# Changing a minibinder against a Rhodobacterales N-acetyltransferase domain

The target is an N-acetyltransferase domain-containing protein from Rhodobacterales.

Target sequence: MTINNLESESKKLALIHSLCFEKHPPPYSENTIQGFLKDKNYHLVKEEEKGFALARVIENVSELITLAVVPEFRRSGIANKLLCELIEKIKILGANQFTLEVAENNTPAINLYRKFNFQSLHRRKNYFSNKQDCLDAIVFIKLL

Starting binder: SSPPEQILRHHKVKMRNLRRRRAELIEQIEATEDEAERRELREDLAHVRFEMRPAPELAIALIEFYARRAQ

Structure prediction before any mutation:
Amino acid sequence: MTINNLESESKKLALIHSLCFEKHPPPYSENTIQGFLKDKNYHLVKEEEKGFALARVIENVSELITLAVVPEFRRSGIANKLLCELIEKIKILGANQFTLEVAENNTPAINLYRKFNFQSLHRRKNYFSNKQDCLDAIVFIKLL
Amino acid sequence: SSPPEQILRHHKVKMRNLRRRRAELIEQIEATEDEAERRELREDLAHVRFEMRPAPELAIALIEFYARRAQ
Repeated sequence: MTINNLESESKKLALIHSLCFEKHPPPYSENTIQGFLKDKNYHLVKEEEKGFALARVIENVSELITLAVVPEFRRSGIANKLLCELIEKIKILGANQFTLEVAENNTPAINLYRKFNFQSLHRRKNYFSNKQDCLDAIVFIKLL
Repeated sequence: SSPPEQILRHHKVKMRNLRRRRAELIEQIEATEDEAERRELREDLAHVRFEMRPAPELAIALIEFYARRAQ
């Protein structure tokens, strides 16, 4: 990826992420996303301007970093497609385990992950916290 | 190597990289004079700190998960 393409892509992805996330976690900056895209351990799948997902793969273990779909395109199957593509990509890279963390109140994401045969592994108490609420994270695992 | 060993190595590499990034961000924040840039760097630092939070219970949960599958 050329440096101009990297900067342009990082800006587009940061915009998408900012439309999806506000506080827990706050949106990734363009600089942070650029760092992900330059790092050989991070792997991107995207639906142009509608959504993207990132995974970190080190040896045979993978972790979902983010899955973001622009709100107006939710319920269009884009999250399903991105997750499917990401799983195939990380399997080719040699991953045999795929984990993720999701806020306990994110019912749509939890339903998606269960549909993809992720299993609940652990609950991290008060993982997502702000001044007005504390949310647990559910940790899911899928064997690949 | 076994899946728990693979997970521990993944965690070690992840934490080493996060510690390096944290140190870099702290230096950048101290060197930056532009307030908007400094604020963005502080948000980046907060993300790194968020990822670095300990998860010792996860290692235990993974061992138990694999033990259940082995019966």

All structures and binding outcomes here are computational predictions, not measurements.

## 1. Positions 6, 40 and 61

Q: What do p.Gln6Glu, p.Glu40Arg and p.Ala61Ser do to the starting binder, our first template?

A: Predicted affinity falls. Gln6, in the first helix, hydrogen-bonds to target Asn60 and Asn96, whereas glutamate keeps only the Asn60 bond. In the second helix, Arg40 largely loses glutamate's contact with target Ser29, while Ser61 adds a bond to target His122. Binder Asp44 and Arg53 also lose hydrogen bonding, so the losses seem to outweigh the gain. The template stays.

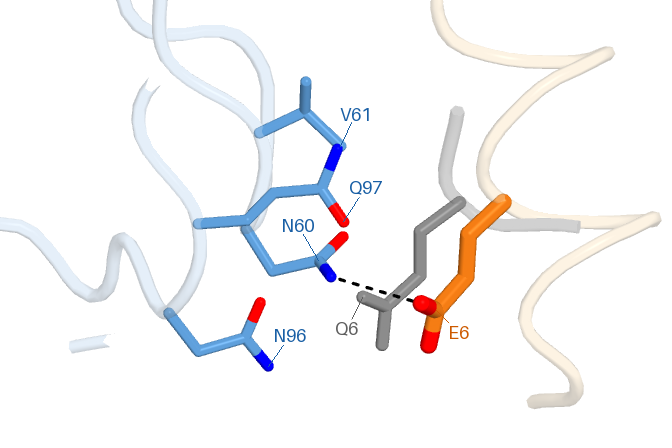
The p.Gln6Glu change near target Asn60 and Asn96, with the old side chain gray, the new one orange and target residues blue. The close-ups each come from a single predicted structure, whose polar contacts are dashed; the text follows the consensus of the predictions, so the two can differ.

## 2. Positions 50 and 62

Q: How does the mutant with p.Phe50Leu and p.Leu62Met fare?

A: Predicted binding is greatly reduced, and the mutant is dropped. Phe50 lies against target Tyr127 and Phe128, and Leu62 against target Leu121. The mutant has no reliable placement, but leucine may be a poor substitute for a flat ring among aromatic neighbours.

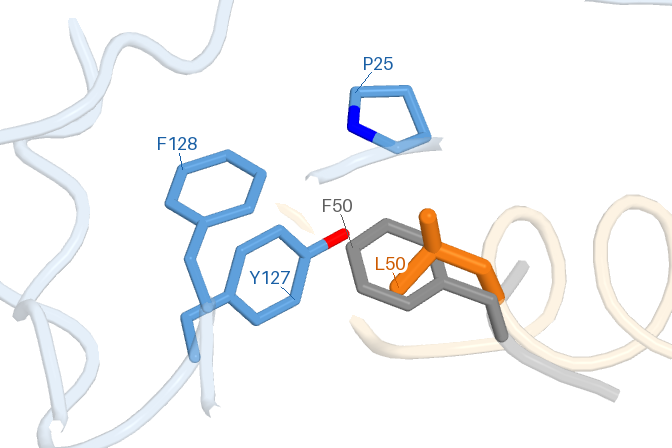
The p.Phe50Leu change, overlaid on the template's pose, beside target Tyr127 and Phe128.

## 3. Positions 3, 57 and 58

Q: What follows from p.Pro3Gln, p.Glu57Ser and p.Leu58Phe?

A: The mutant is predicted to bind more weakly and is set aside. Pro3 has no lasting target contact, Glu57 rests on target His122, and Leu58 grazes target Leu121, His122 and Val139. Serine shortens one side chain and phenylalanine enlarges its neighbour, but the uncertain pose leaves the cause open.

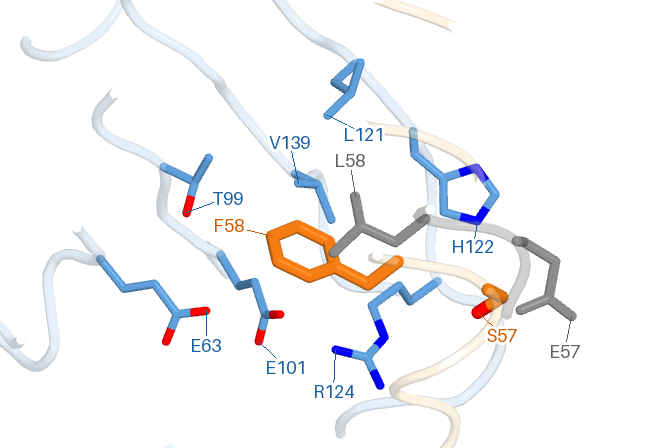
The p.Leu58Phe and p.Glu57Ser changes near target Leu121, His122 and Val139.

## 4. Positions 44 and 57

Q: What happens with p.Asp44Gly and p.Glu57Phe?

A: Predicted affinity falls sharply, so the template stands. Asp44 hydrogen-bonds to target Ser29, Asn31 and Thr32. Glycine has no side chain to do this and tends to loosen helices, while Phe57 replaces the acid beside target His122 with a hydrophobic ring. Either could explain why no dependable complex emerges.

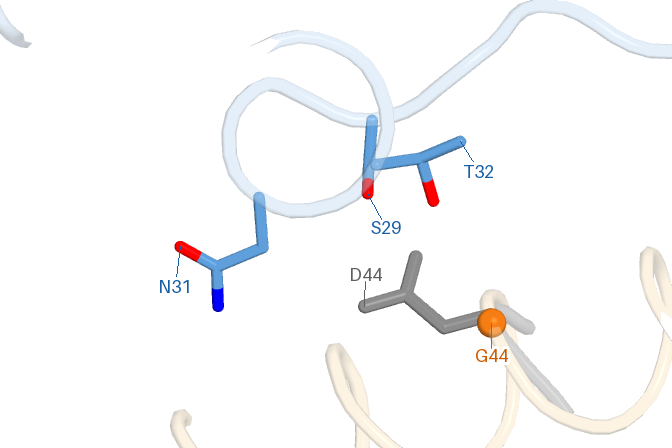
The p.Asp44Gly change beside target Ser29, Asn31 and Thr32.

## 5. Positions 47 and 66

Q: What is the effect of p.His47Trp with p.Tyr66Thr?

A: Predicted binding is much weaker, and neither change is kept. His47 nestles against target Pro26 and Tyr28 and bonds to the backbone of Pro26 and Pro27. Tyr66 bonds to target Gln97 and touches Leu143. Tryptophan may be too bulky for that proline-rich loop, though the mutant's position is unresolved.

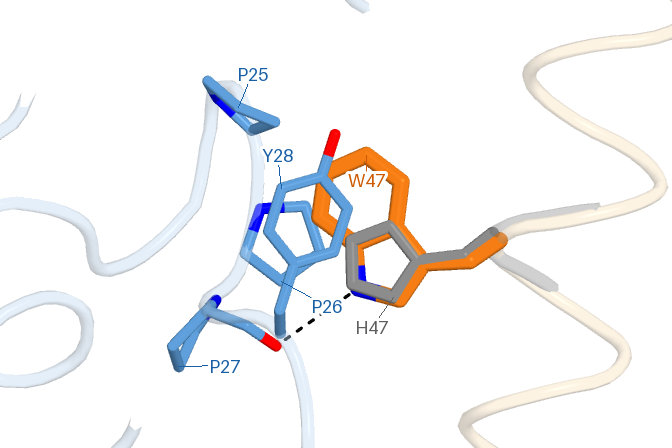
The p.His47Trp change at the target loop from Pro25 to Tyr28.

## 6. Positions 6, 44 and 53

Q: How do p.Gln6Phe, p.Asp44Ser and p.Arg53Met affect binding?

A: The mutant is predicted to bind far more weakly, with no clear docking, and is discarded. All three original residues make hydrogen bonds, Arg53 to the backbone of target Tyr127. Phenylalanine and methionine cannot supply equivalent bonds, and serine probably cannot span Asp44's partners.

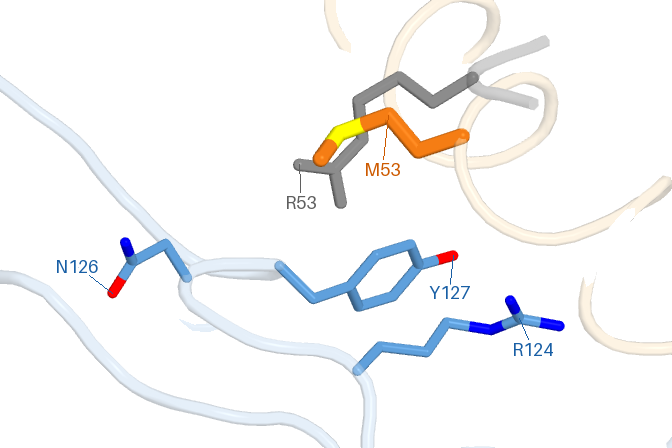
The p.Arg53Met change near target Arg124, Asn126 and Tyr127.

## 7. Positions 53 and 66

Q: And p.Arg53Phe together with p.Tyr66Met?

A: Predicted affinity drops steeply, leaving the template in place. Hydrophobic side chains replace the polar groups that reach target Tyr127 and Gln97. They may suit these partly polar surroundings poorly, but no trustworthy pose is available to show it.

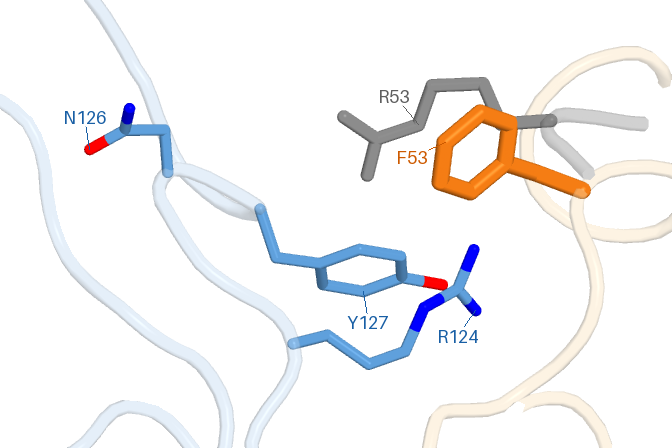
The p.Arg53Phe change, superimposed on the template's pose, near target Arg124 and Tyr127.

## 8. Positions 7 and 58

Q: What comes of p.Ile7Met and p.Leu58Met?

A: Predicted binding is strongly reduced, and the pair is not retained. Ile7 touches target Gln97, and Leu58 makes only glancing contact. Methionine keeps both hydrophobic but is longer and more flexible. These modest contacts do not explain why the mutant finds no settled pose.

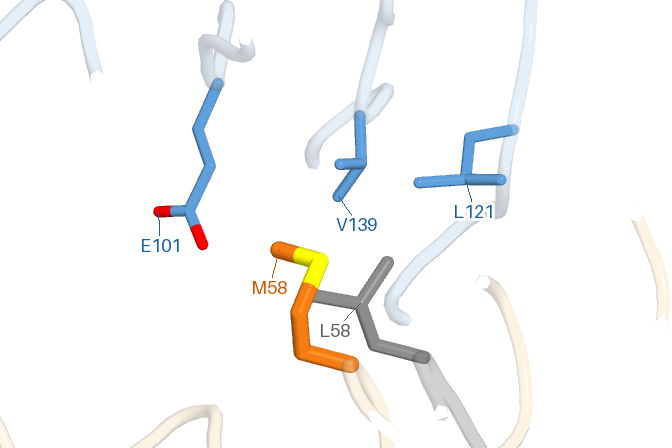
The p.Leu58Met change near target Glu101, Leu121 and Val139.

## 9. Positions 14 and 57

Q: Where do p.Lys14Trp and p.Glu57Thr lead?

A: Predicted affinity falls a long way, and the template remains. Lys14 forms a salt bridge with target Glu63 despite lying close to positively charged Arg56. Tryptophan cannot make that bridge, and the branched threonine beside target His122 is less suited to a helix than glutamate. Both are plausible costs, though the docking is uncertain.

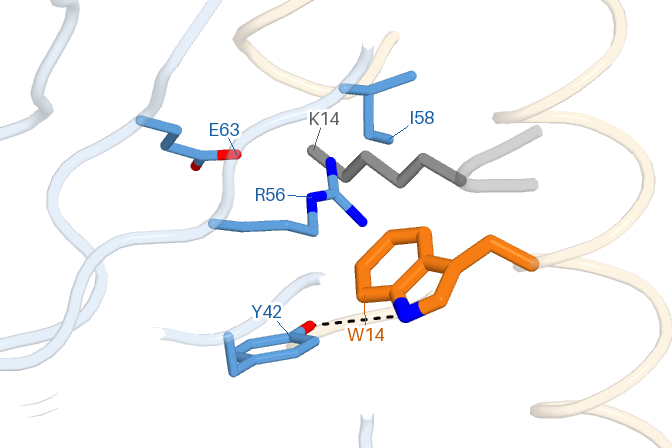
The p.Lys14Trp change among target Arg56, Ile58 and Glu63.

## 10. Positions 14, 44 and 65

Q: What about p.Lys14Tyr, p.Asp44Asn and p.Phe65Leu?

A: This mutant is expected to bind much more weakly and is left behind. Positions 14 and 44 lose their charges, and leucine offers less surface than Phe65 to the hydrophobic patch of target Leu121, Ile141 and Leu143. With no credible pose, their effects cannot be separated.

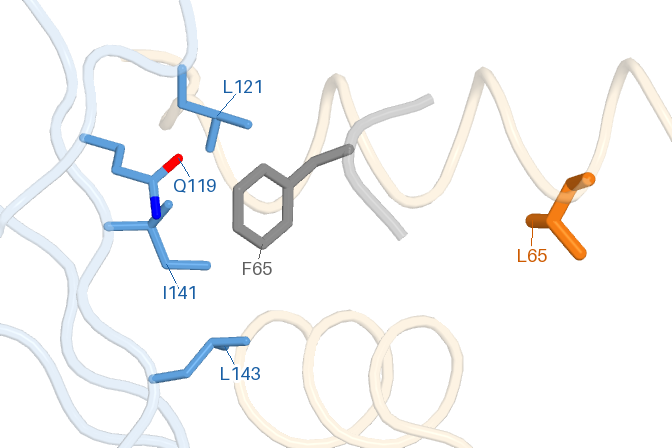
The p.Phe65Leu change, laid over the template's pose, against target Leu121, Ile141 and Leu143.

## 11. Positions 50 and 55

Q: What does p.Phe50Leu do alongside p.Ala55Pro?

A: Predicted binding is heavily reduced, and both are rejected. As in mutant 2, the ring at 50 is gone and the complex is poorly defined. Ala55 only brushes target Arg124, but a proline directly after binder Pro54 could distort the second helix.

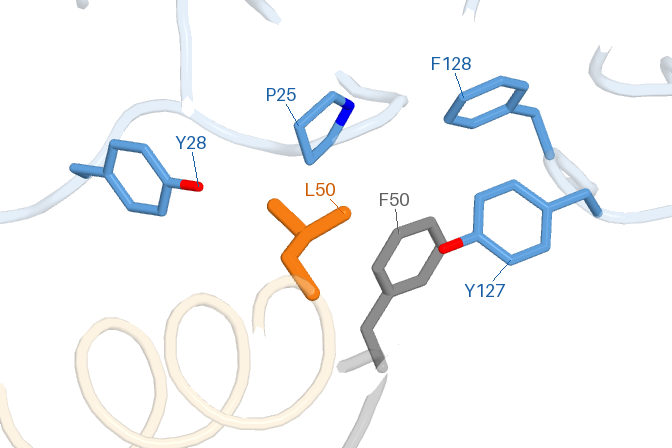
The p.Phe50Leu change, placed on the template's pose, near target Pro25, Tyr127 and Phe128.

## 12. Positions 10, 14 and 66

Q: How does the binder respond to p.His10Trp, p.Lys14Arg and p.Tyr66Ser?

A: Predicted binding is essentially unchanged, so the template stays. Trp10 keeps histidine's packing on target Ile58 and Val61, trading a bond to the Val61 backbone for one to Glu63. Arg14 preserves the Glu63 salt bridge. Ser66 scarcely reaches target Gln97, and binder Gln6 and Asp44 lose hydrogen bonding. Gains may offset losses, and Tyr66 appears dispensable here.

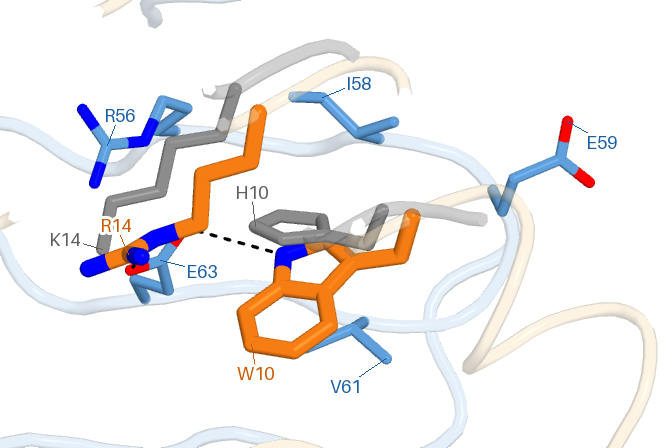
The p.His10Trp and p.Lys14Arg changes near target Arg56, Ile58, Val61 and Glu63.

## 13. Positions 9 and 61

Q: What results from p.Arg9Lys and p.Ala61Glu?

A: Predicted affinity falls markedly, and neither is carried forward. Arg9 pairs with target Glu59, which lysine could in principle also do. Ala61 sits against target Leu121 and His122, where a larger, charged side chain may not fit, though the mutant cannot be placed with confidence.

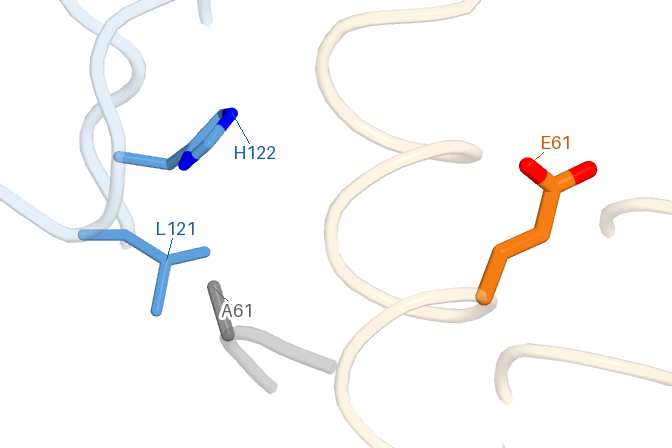
The p.Ala61Glu change, overlaid on the template's pose, facing target Leu121 and His122.

## 14. Positions 10, 53 and 66

Q: What do p.His10Met, p.Arg53Lys and p.Tyr66His do?

A: Predicted affinity rises sharply, and this mutant becomes the template. Met10 gives up the backbone bond but still packs on target Ile58 and Val61, whose hydrophobic side chains may prefer it. Lys53 loses arginine's hold on target Tyr127. His66 keeps the bond to target Gln97 without tyrosine's packing, and binder Phe65 gains contact with target Gln119. The contacts do not fully explain so large a gain, and no single change can claim it.

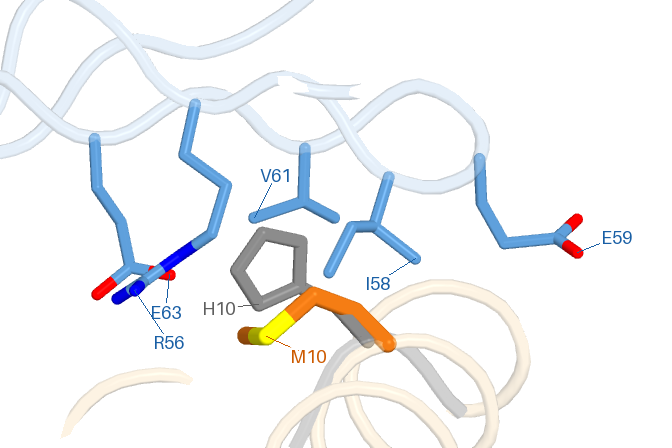
The p.His10Met change beside target Ile58 and Val61.

## 15. Positions 7, 13 and 40

Q: How does the new template take p.Ile7Met, p.Val13Ile and p.Glu40Asp?

A: Predicted binding is greatly reduced, and all three are dropped. Ile7 now skims target Val61 and Gln97, Val13 packs on target Ile58, and Glu40 on target Ser29. The changes look conservative, and no firm pose explains the loss, although Met7 also featured in mutant 8.

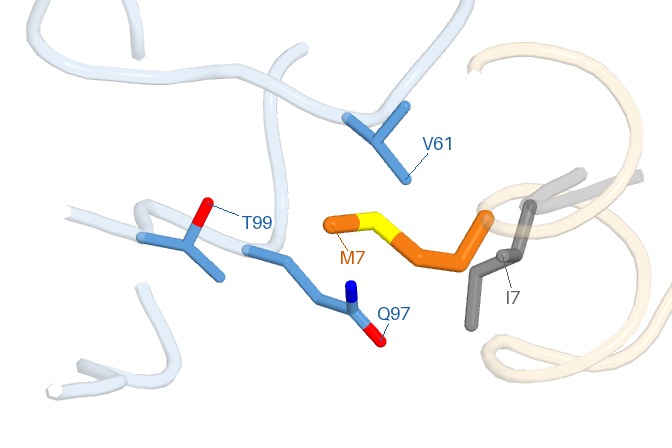
The p.Ile7Met change near target Val61, Gln97 and Thr99.

## 16. Positions 50 and 54

Q: What happens with p.Phe50Tyr and p.Pro54Ala?

A: The mutant is predicted to bind more tightly and becomes the template. Tyr50 keeps a ring against target Tyr127, loses Phe128, and hydrogen-bonds to target Glu101 and Arg124, probably through its new hydroxyl. Ala54 retains proline's contact with Arg124 but not Tyr127, and may relax the helix. Binder Glu43 gains packing on target Pro26, and Leu58 on target Glu63 and Thr99, while His47 loses its Pro27 bond. Either change could contribute.

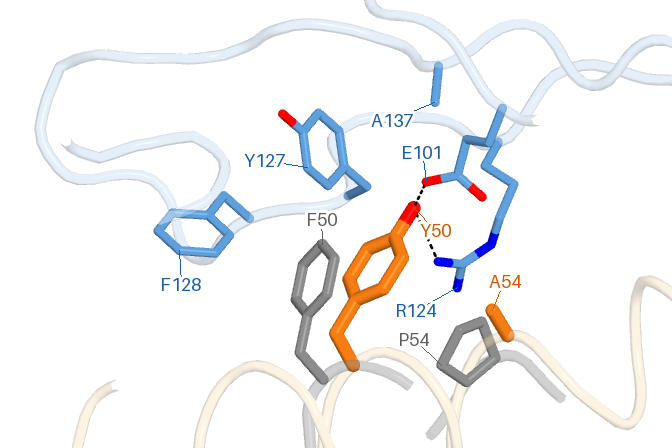
The p.Phe50Tyr and p.Pro54Ala changes near target Glu101, Arg124 and Tyr127.

## 17. Positions 8, 27 and 42

Q: What is the effect of p.Leu8Glu, p.Glu27Ala and p.Arg42Glu?

A: Predicted affinity holds about level, and the template is retained. None of these positions steadily touches the target before or after, which probably explains the tolerance. Binder His47 picks up contact with target Phe128, and Leu62 with target Thr99, without evident benefit.

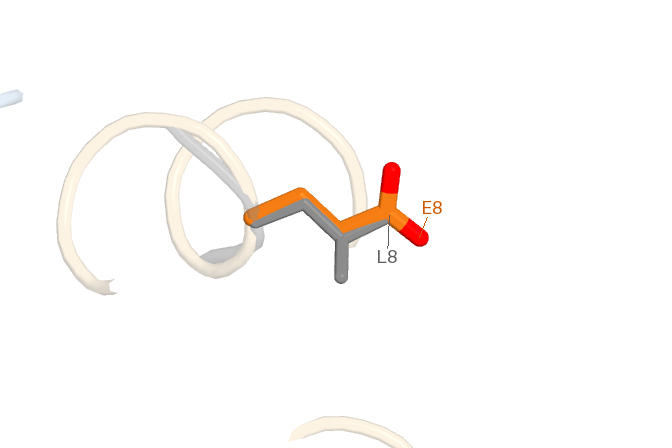
The p.Leu8Glu change, with no target residue near enough to draw.

## 18. Positions 7, 37 and 53

Q: What do p.Ile7Val, p.Glu37Asp and p.Lys53His bring?

A: Predicted binding is about the same, so they are not adopted. Valine skims target Val61 and Gln97 as isoleucine does, position 37 stays out of contact, and His53 loses lysine's faint touch on target Arg124. Binder Glu57 gains a bond to target His122 while Tyr50 loses packing on Arg124, perhaps an even trade.

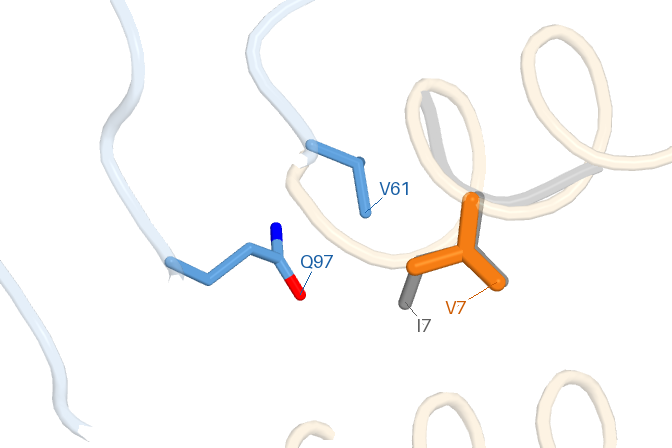
The p.Ile7Val change beside target Val61 and Gln97.

## What the target wants

The best design is mutant 16, carrying p.His10Met, p.Phe50Tyr, p.Arg53Lys, p.Pro54Ala and p.Tyr66His. Its interface is confidently modelled, and it is predicted to bind far more tightly than the starting binder.

Final binder: SSPPEQILRMHKVKMRNLRRRRAELIEQIEATEDEAERRELREDLAHVRYEMKAAPELAIALIEFHARRAQ

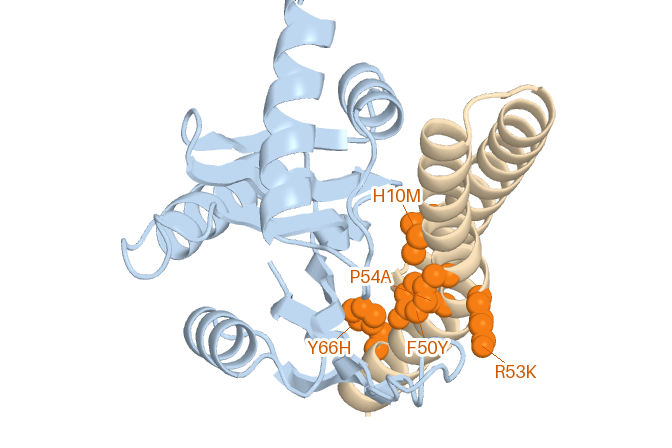
The final complex, with the target pale blue, the binder pale orange and side chains that differ from the start as orange spheres.

Because changes always come in groups, these preferences are inferences. On the first helix, the predictions favor hydrophobic Met10 and Val13 against target Ile58, with positive charges at 9 and 14 for target Glu59 and Glu63.

On the second helix, they favor Asp44 bonding to target Ser29 and Thr32, His47 against the target's proline-rich loop, and an aromatic ring at 50, preferably tyrosine reaching target Glu101 and Arg124. Further along, they favor small residues at 54 and 61, Glu57 pairing with target Arg124, and Leu58, Leu62 and Phe65 covering the target's strands from Thr99 to Leu143. His66 supplies a bond to target Gln97, while position 53 accepts lysine or histidine without needing a steady contact.

The predictions disfavor replacing Asp44 or Glu57, and putting aromatics at 14, leucine at 50, methionine at 7, hydrophobic residues at 53 or glutamate at 61. Positions 8, 27, 37 and 42, which lack steady target contact, appear freer to vary.